# Refining a Nanobody Against a DUF3501 Family Protein

The starting design was a 122-residue nanobody set against a DUF3501 family protein. All structures and binding effects described here came from computation rather than measurement.

Target: MNSISRDSLMSLEEYARQRGAFRRNVIDHKRNRMLPLGEHLILLFEDELTIRYQIQEMLRIERIFEEAGIQDELDAYNPLVPDGHNWKATAMIEYPDEQQRRQRLAHLIGIEDRIWIRVEGFPPVFAIADEDLERDNDDKTSAVHFLRFELGRSMISALRAGAPLAAGVDHPAYSVTVSPVAEAIRQSLCGDLRI

Starting design: EVQLQASGGGFVQPGGSLRLSCAASGATFSSGKAGWFRQAPGKEREFVSAIKYFGYEYHYYADSVKGRFTISRDNSKNTVYLQMNSLRAEDTATYYCAWDEDVLYLLGYEYWGQGTQVTVSS

Folding the sequences together gives this model.
């Protein structure tokens, strides 16, 4: 399991000095990790670098420098790093206007369970959403969801052999298909996988 | 170093029009995301409109301005615009432009311009 170690984190002082360059590198990296599913849904496929960035930013913003607090952040975010046989993604439902967002999320109940990926030659794999969280209620969905896509050995082999990837969402109020997923993104996601 | 300069505010009667401009140095509006926000006295800063590019160009509007305001950009001038039509008294506010190289909404905007005042008076 690839876990971010306590010893690998920069101190707040060190991070402040390096943040500009580090953030630019992360943004460049994320260009091949972000997949829009239409105008209002975007997936960020997480990996060690994106999760490390999230941890360092939380420590900076919350001014967390004590060992117990740092460990709490590591414990909260490390489970979002893919394990070699899956993809982990943060799904963001983008309505910048507060009232519009409140209204639209009420029509998107269950959307997090309807997001899928498909390796050519295989049935689609639907996301497993928010497995450790109380998220949903009968009135609306959350604007942020944490997704896991489990991949079988034959799917991983096909992807490494060049099989096209598709992705989408099948919700009655919001339906989008992306086929094929751009090659640069597909290559980046394959990097998460081990045989 | 990123610097954003918002301009084009002023006094206008209800039903009138203004065009706001946000010119940038050190940033490239052809990439990332740019947004317009406004803040009336005693109120929280609120979202007005955004434009972003990620394989496709996306435009976003608050419901209160949809159909009246249009966001656009001119890459040759490295400038983002907000065309405001059918102005109402409730549009009176200081308007701010913002930019970020990161297109993800969750991270907000790293860079902000100085405000430009829009006053709609009857």
């Amino acid at each position: 399991m690839n876990s971010i170690s306590r010893d690998s984190l920069m101190s707040l002082e060190e991070y402040a000095r390096q943040r500009g360059a580090f953030r630019r590198n992360v943004i460049d990296h994320k260009r091949n990790r972000m997949l829009p599913l239409g105008e209002h849904l975007i997936l960020l496929f997480e990996d060690e670098l994106t999760i490390r960035y999230q941890i360092q930013e939380m420590l900076r913003i919350e001014r967390i420098f004590e060992e117990a607090g740092i460990q709490d952040e590591l414990d909260a975010y490390n489970p979002l790093v893919p394990d070699g046989h899956n993809w982990k993604a943060t799904a963001m439902i983008e309505y910048p206007d507060e009232q519009q967002r409140r209204q639209r999320l009420a029509h998107l109940i269950g959307i997090e369970d309807r997001i899928w990926i498909r390796v050519e030659g295989f049935p689609p794999v639907f996301a497993i959403a928010d497995e450790d969280l109380e998220r949903d209620n009968d009135d609306k969905t959350s604007a942020v969801h944490f997704l896991r896509f489990e991949l079988g050995r034959s799917m991983i082999s096909a992807l490494r052999a060049g099989a096209p990837l598709a992705a989408g969402v099948d919700h009655p109020a919001y339906s989008v298909t992306v086929s094929p997923v751009a090659e640069a993104i597909r290559q980046s996601l394959c990097g998460d996988l081990r045989i | 170093e990123v610097q954003l300069q918002a301009s084009g505010g002023g006094f206008v009667q209800p039903g009138g029009s203004l065009r706001l401009s946000c010119a940038a140095s050190g940033a490239t509006f052809s990439s990332g995301k740019a947004g317009w926000f406004r803040q009336a006295p005693g109120k929280e800063r609120e979202f007005v409109s955004a434009i972003k590019y990620f394989g496709y160009e996306y435009h976003y509007y608050a419901d209160s301005v949809k159909g009246r305001f249009t966001i656009s950009r001119d890459n040759s001038k490295n400038t983002v615009y907000l065309q405001m039509n059918s102005l109402r008294a409730e549009d009176t506010a200081t308007y701010y432009c913002a930019w970020d190289e990161d297109v993800l909404y969750l991270l907000g905007y790293e860079y902000w311009g100085q405000g430009t005042q829009v006053t709609v008076s009857s």

Numbering runs sequentially along each chain, without an antibody scheme. In the binder's CDR3, acidic D100, E101, D102 and E110 paired with the target's helical R23, R24, K30 and R19, respectively. Binder L104 lay against a hydrophobic strand surface formed by target M34, I42 and M92. From CDR2, F54 covered target M34 and P36 while K52 paired with target E94. Framework Y60 rested on target loop residues E39, H40 and P96.

Each step was compared with the baseline, the best design up to that point.

## Step 1: D102N and L107Y

As a variant of the baseline, D102N with L107Y was a far weaker predicted binder. Binder D102 had formed a salt bridge with target K30, which L107 only grazed. Lost charge or added bulk could have been responsible, but the variant had no reliable pose to inspect.

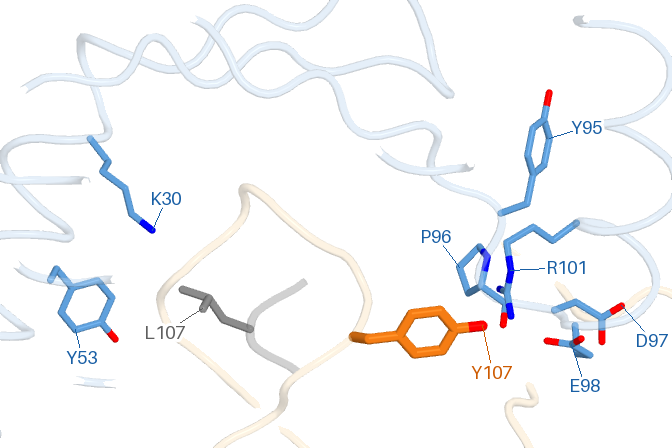
L107Y near target K30, Y53 and P96, with the old side chain gray, the new one orange and target residues blue. The close-ups each come from a single predicted structure, whose polar contacts are dashed; the description keeps to bonds found in a majority of the models.

## Step 2: F54W, V103H and E110W

Under F54W, V103H and E110W, predicted affinity moved sharply downward. Binder F54 and V103 had both touched target M34, and E110 had paired with target R19. No dependable complex emerged, so the effects of larger side chains and a missing charge remained entangled.

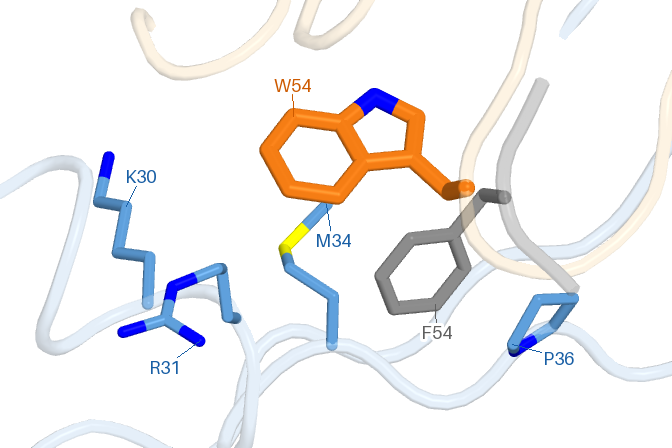
F54W beside target R31, M34 and P36.

## Step 3: F54G, E101S and V103H

Per the model, F54G, E101S and V103H together probably lowered affinity greatly. The binder could not be placed with confidence. Removing its ring at 54 and making 103 polar may have stripped hydrophobic cover from target M34, while serine could not replace the salt bridge to target R24.

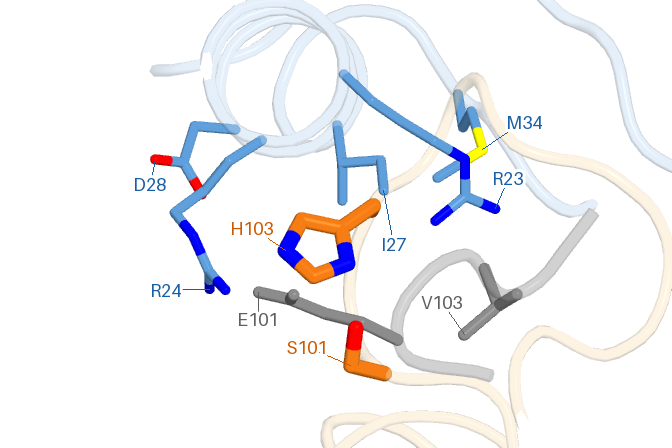
V103H and E101S with target R24, I27 and M34.

## Step 4: D100Y and L104R

Checked in silico, D100Y with L104R looked like a major downgrade. The pair removed the acid facing target R23 and put a charge where leucine had met target M34, I42 and M92. Either could have hurt, and the resulting pose was uncertain.

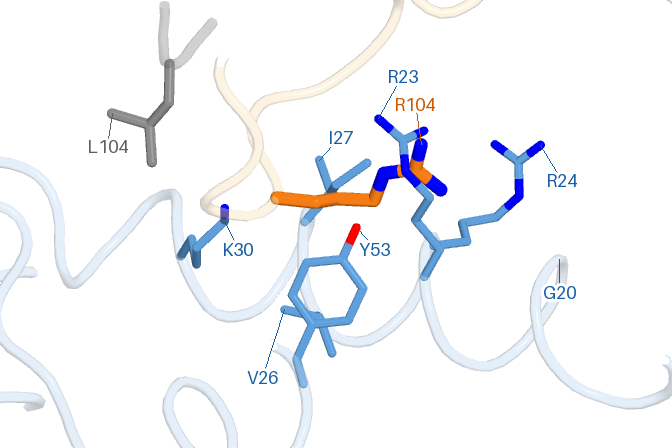
L104R with target R23, I27, K30 and Y53.

## Step 5: D100F

D100F alone made a far weaker predicted binder than the baseline. No trustworthy pose remained. Phenylalanine cannot reproduce aspartate's salt bridge to target R23, suggesting that this pairing helped anchor CDR3.

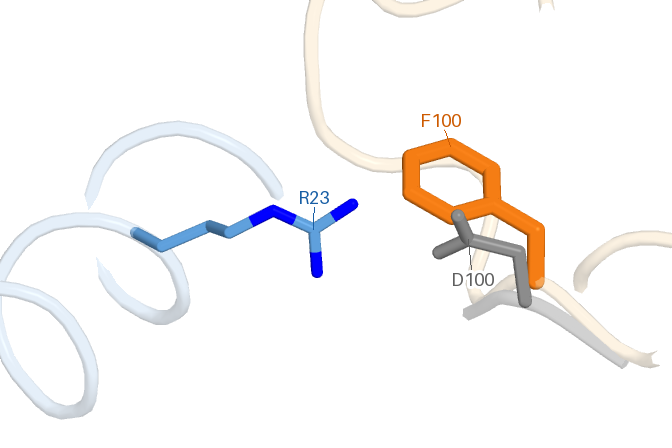
D100F beside target R23.

## Step 6: F54I

Under F54I, computed affinity moved upward, and the variant became the baseline. Isoleucine kept the contacts with target M34 and P36 but gave up the one with R31. A compact, branched hydrophobic group may have fitted this strand surface better than a ring.

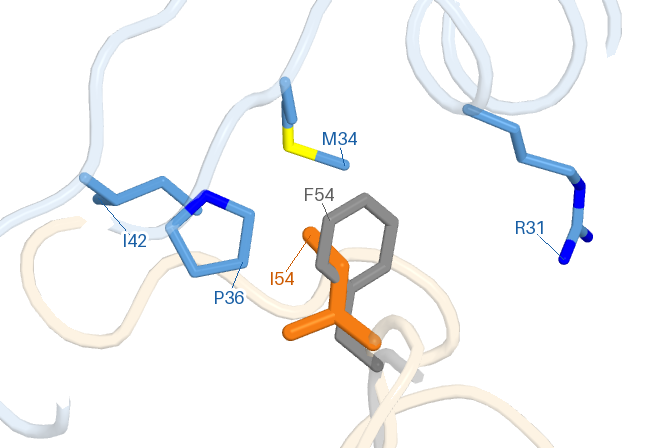
F54I with target R31, M34, P36 and I42.

## Step 7: G55V and Y58F

Per the model, G55V with Y58F probably lowered affinity. Binder V55 gained contact with target P36, and F58 reached target P36 and G38 as well as E39. Although binder L106 left target M92, the mostly enlarged interface did not explain the decline.

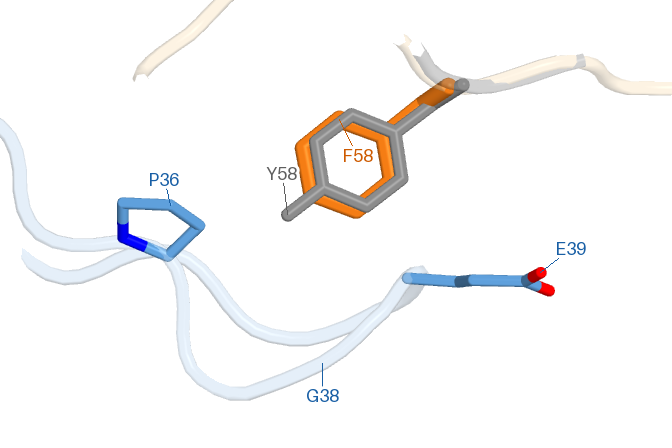
Y58F beside target P36, G38 and E39.

## Step 8: E101N and L106R

Checked in silico, E101N with L106R looked like a severe downgrade. Binder N101 lost the salt bridge that E101 made with target R31 in this baseline. Binder R106 gained a hydrogen bond to target Q54, but neighbouring Y105 lost its contacts with target E94 and P96, including a backbone hydrogen bond. Accommodating arginine may have displaced the loop.

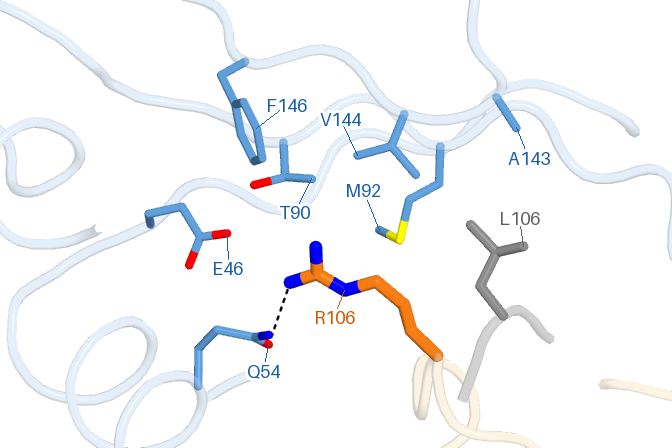
L106R with target E46, Q54 and M92.

## Step 9: T28D and K52R

The variant carrying T28D and K52R was a stronger predicted binder and became the baseline. Binder position 28 made no lasting target contact before or after, while R52 preserved the salt bridge to target E94. Binder L106 gained a backbone hydrogen bond to that glutamate, and binder Y105 met target M92. Arginine's broader charged group may have organised this region, though neither substitution was tested alone.

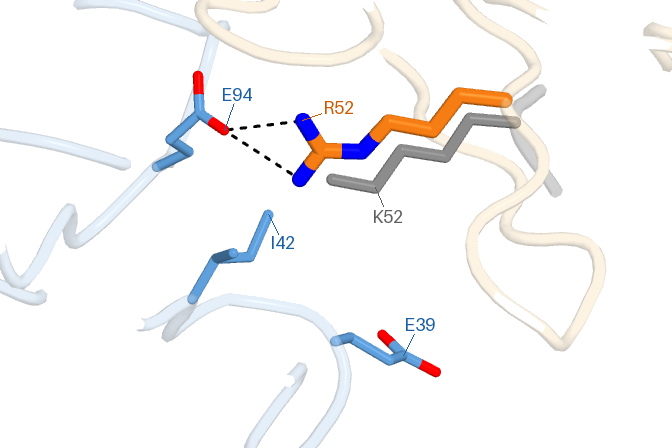
K52R with target E39, I42 and E94.

## Step 10: I54R, D102E and L106G

Under I54R, D102E and L106G, modelled affinity fell steeply. These substitutions put charge beside target P36 and I42, lengthened the acid paired with target K30, and removed a side chain lying on target E94 and P96. No reliable pose resulted, and no single cause could be assigned.

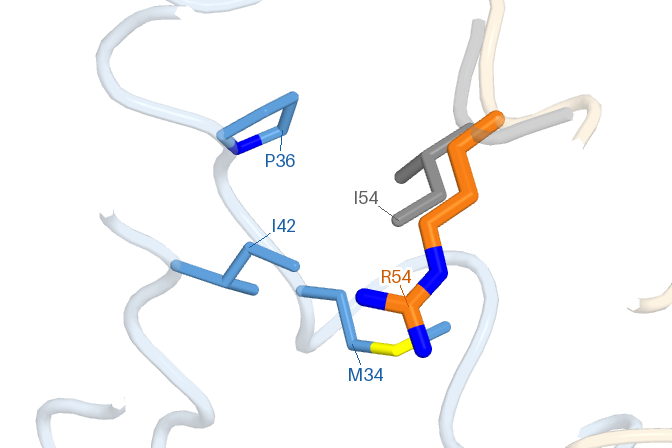
I54R near target M34, P36 and I42.

## Step 11: Y105I

Per the model, Y105I probably reduced affinity. The backbone hydrogen bond to target E94 survived, but this position's contact with target M92 disappeared. Isoleucine perhaps lacked the reach and flat face with which tyrosine met methionine.

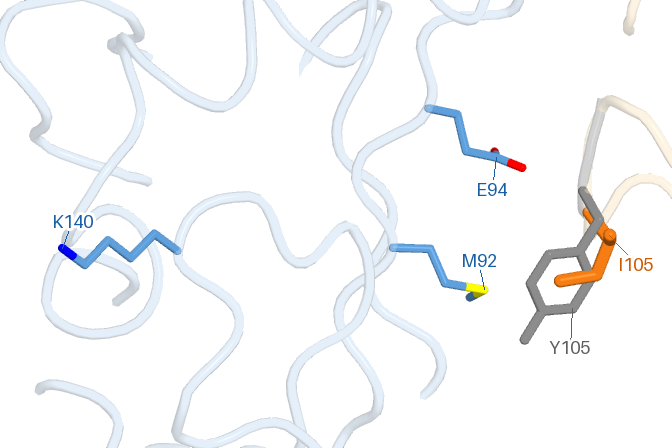
Y105I beside target M92 and E94.

## Step 12: L104A

Checked in silico, L104A looked like a downgrade. Leucine had spanned target M34, I42, L44 and M92, whereas alanine reached only M34. Binder Y105 also lost its backbone hydrogen bond to target E94, suggesting that leucine both filled the hydrophobic patch and positioned the loop.

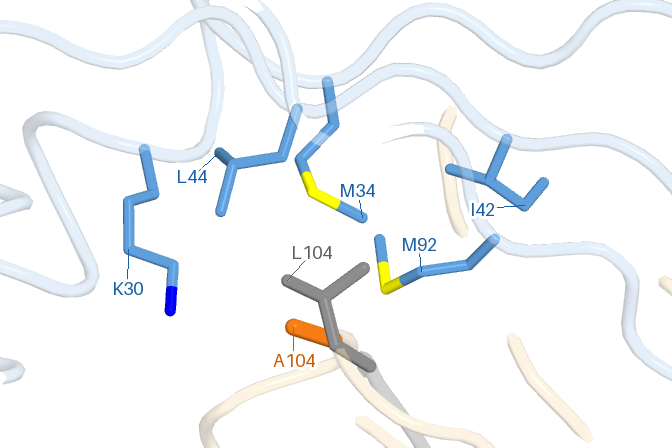
L104A against target M34, I42, L44 and M92.

## Step 13: Y58N and E101H

As a variant of the baseline, Y58N with E101H was a much weaker predicted binder. Binder N58 scarcely reached target E39, and binder H101 kept contact with target I27 but lost the bridge to R31. The pose shifted, and binder L106 lost its backbone hydrogen bond to target E94. The missing ring may have served as a brace.

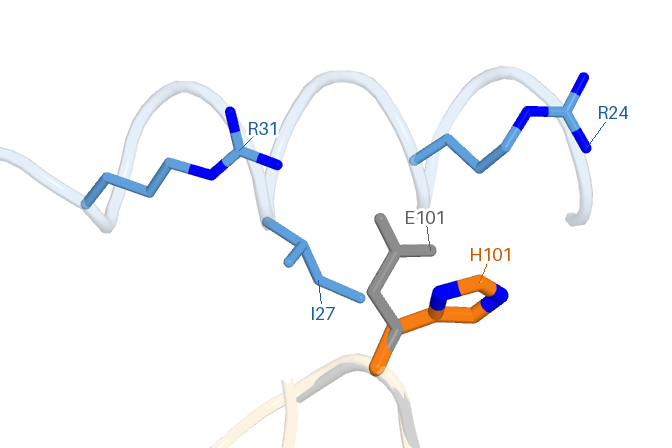
E101H near target R24, I27 and R31.

## Step 14: F29L and L104A

Under F29L and L104A, predicted affinity moved downward. Binder position 29 had no persistent target contact in either form. Alanine at 104 reproduced the packing and hydrogen-bond losses of step 12, making it the likelier cause.

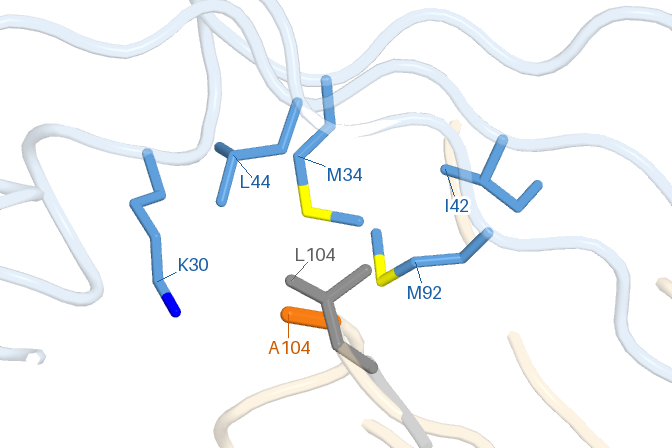
L104A with target M34, I42, L44 and M92.

## Step 15: D100A

Per the model, D100A probably lowered affinity drastically. The binder again lacked a credible pose. Since small alanine and bulky phenylalanine fared alike, loss of the acid facing target R23 was a better explanation than crowding.

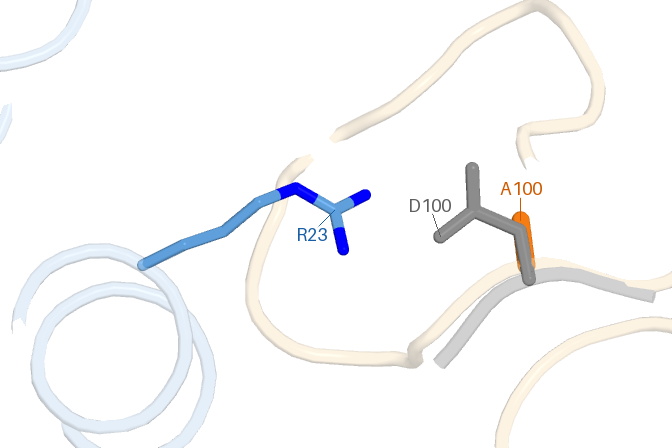
D100A beside target R23.

## Step 16: Y56E, Y58F and E101G

Checked in silico, Y56E, Y58F and E101G together looked like an upgrade and were retained. Binder F58 extended from target E39 to P36 and G38, and binder R52 gained contact with target I42. Binder position 56 still made no stable contact, while G101 gave up the bridge to target R31 and only brushed I27.

That bridge was thus dispensable here, so its loss alone may not explain steps 8 and 13. Y58F had also appeared in the weaker variant of step 7, so credit belonged to the combination.

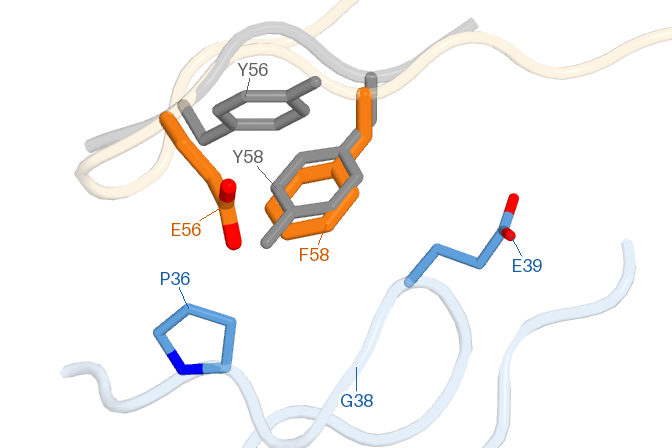
Y58F and Y56E with target P36, G38 and E39.

## What this target wants from a binder

The best design came from step 16 and carried T28D, K52R, F54I, Y56E, Y58F and E101G. It was predicted to bind far better than the start, with a confidently modelled interface.

Final design: EVQLQASGGGFVQPGGSLRLSCAASGADFSSGKAGWFRQAPGKEREFVSAIRYIGEEFHYYADSVKGRFTISRDNSKNTVYLQMNSLRAEDTATYYCAWDGDVLYLLGYEYWGQGTQVTVSS

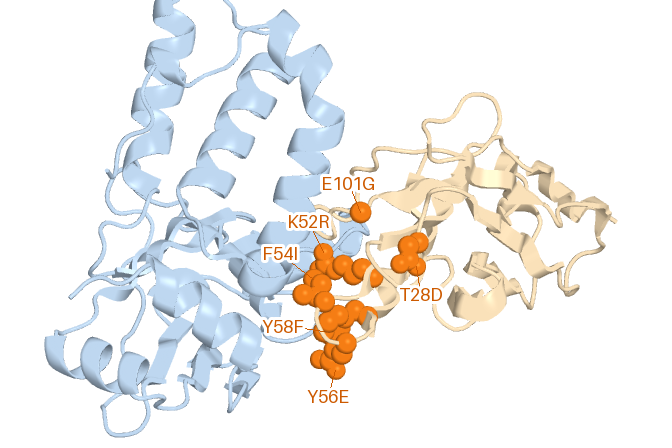
The whole final complex, with the target pale blue, the binder pale orange and side chains that differ from the start as orange spheres.

The predictions favor acids facing the target's basic helix. The evidence was clearest for binder D100 against target R23. Binder D102 and E110 paired with target K30 and R19, but were changed only alongside other positions.

On the target's strands, the predictions favor hydrophobic side chains of suitable shape: leucine at binder 104 across target M34, I42, L44 and M92, tyrosine at 105 against M92, and isoleucine at 54 against P36 and I42. At the target's loops, the favored design held E94 with binder R52 and the backbone of binder 105 and 106, and laid the rings of binder F58 and Y60 against target E39.

The predictions argue against removing the binder's acid at 100 or shrinking 104 or 105. More tentatively, because these substitutions came in combinations, they disfavor arginine at the hydrophobic positions 54, 104 and 106.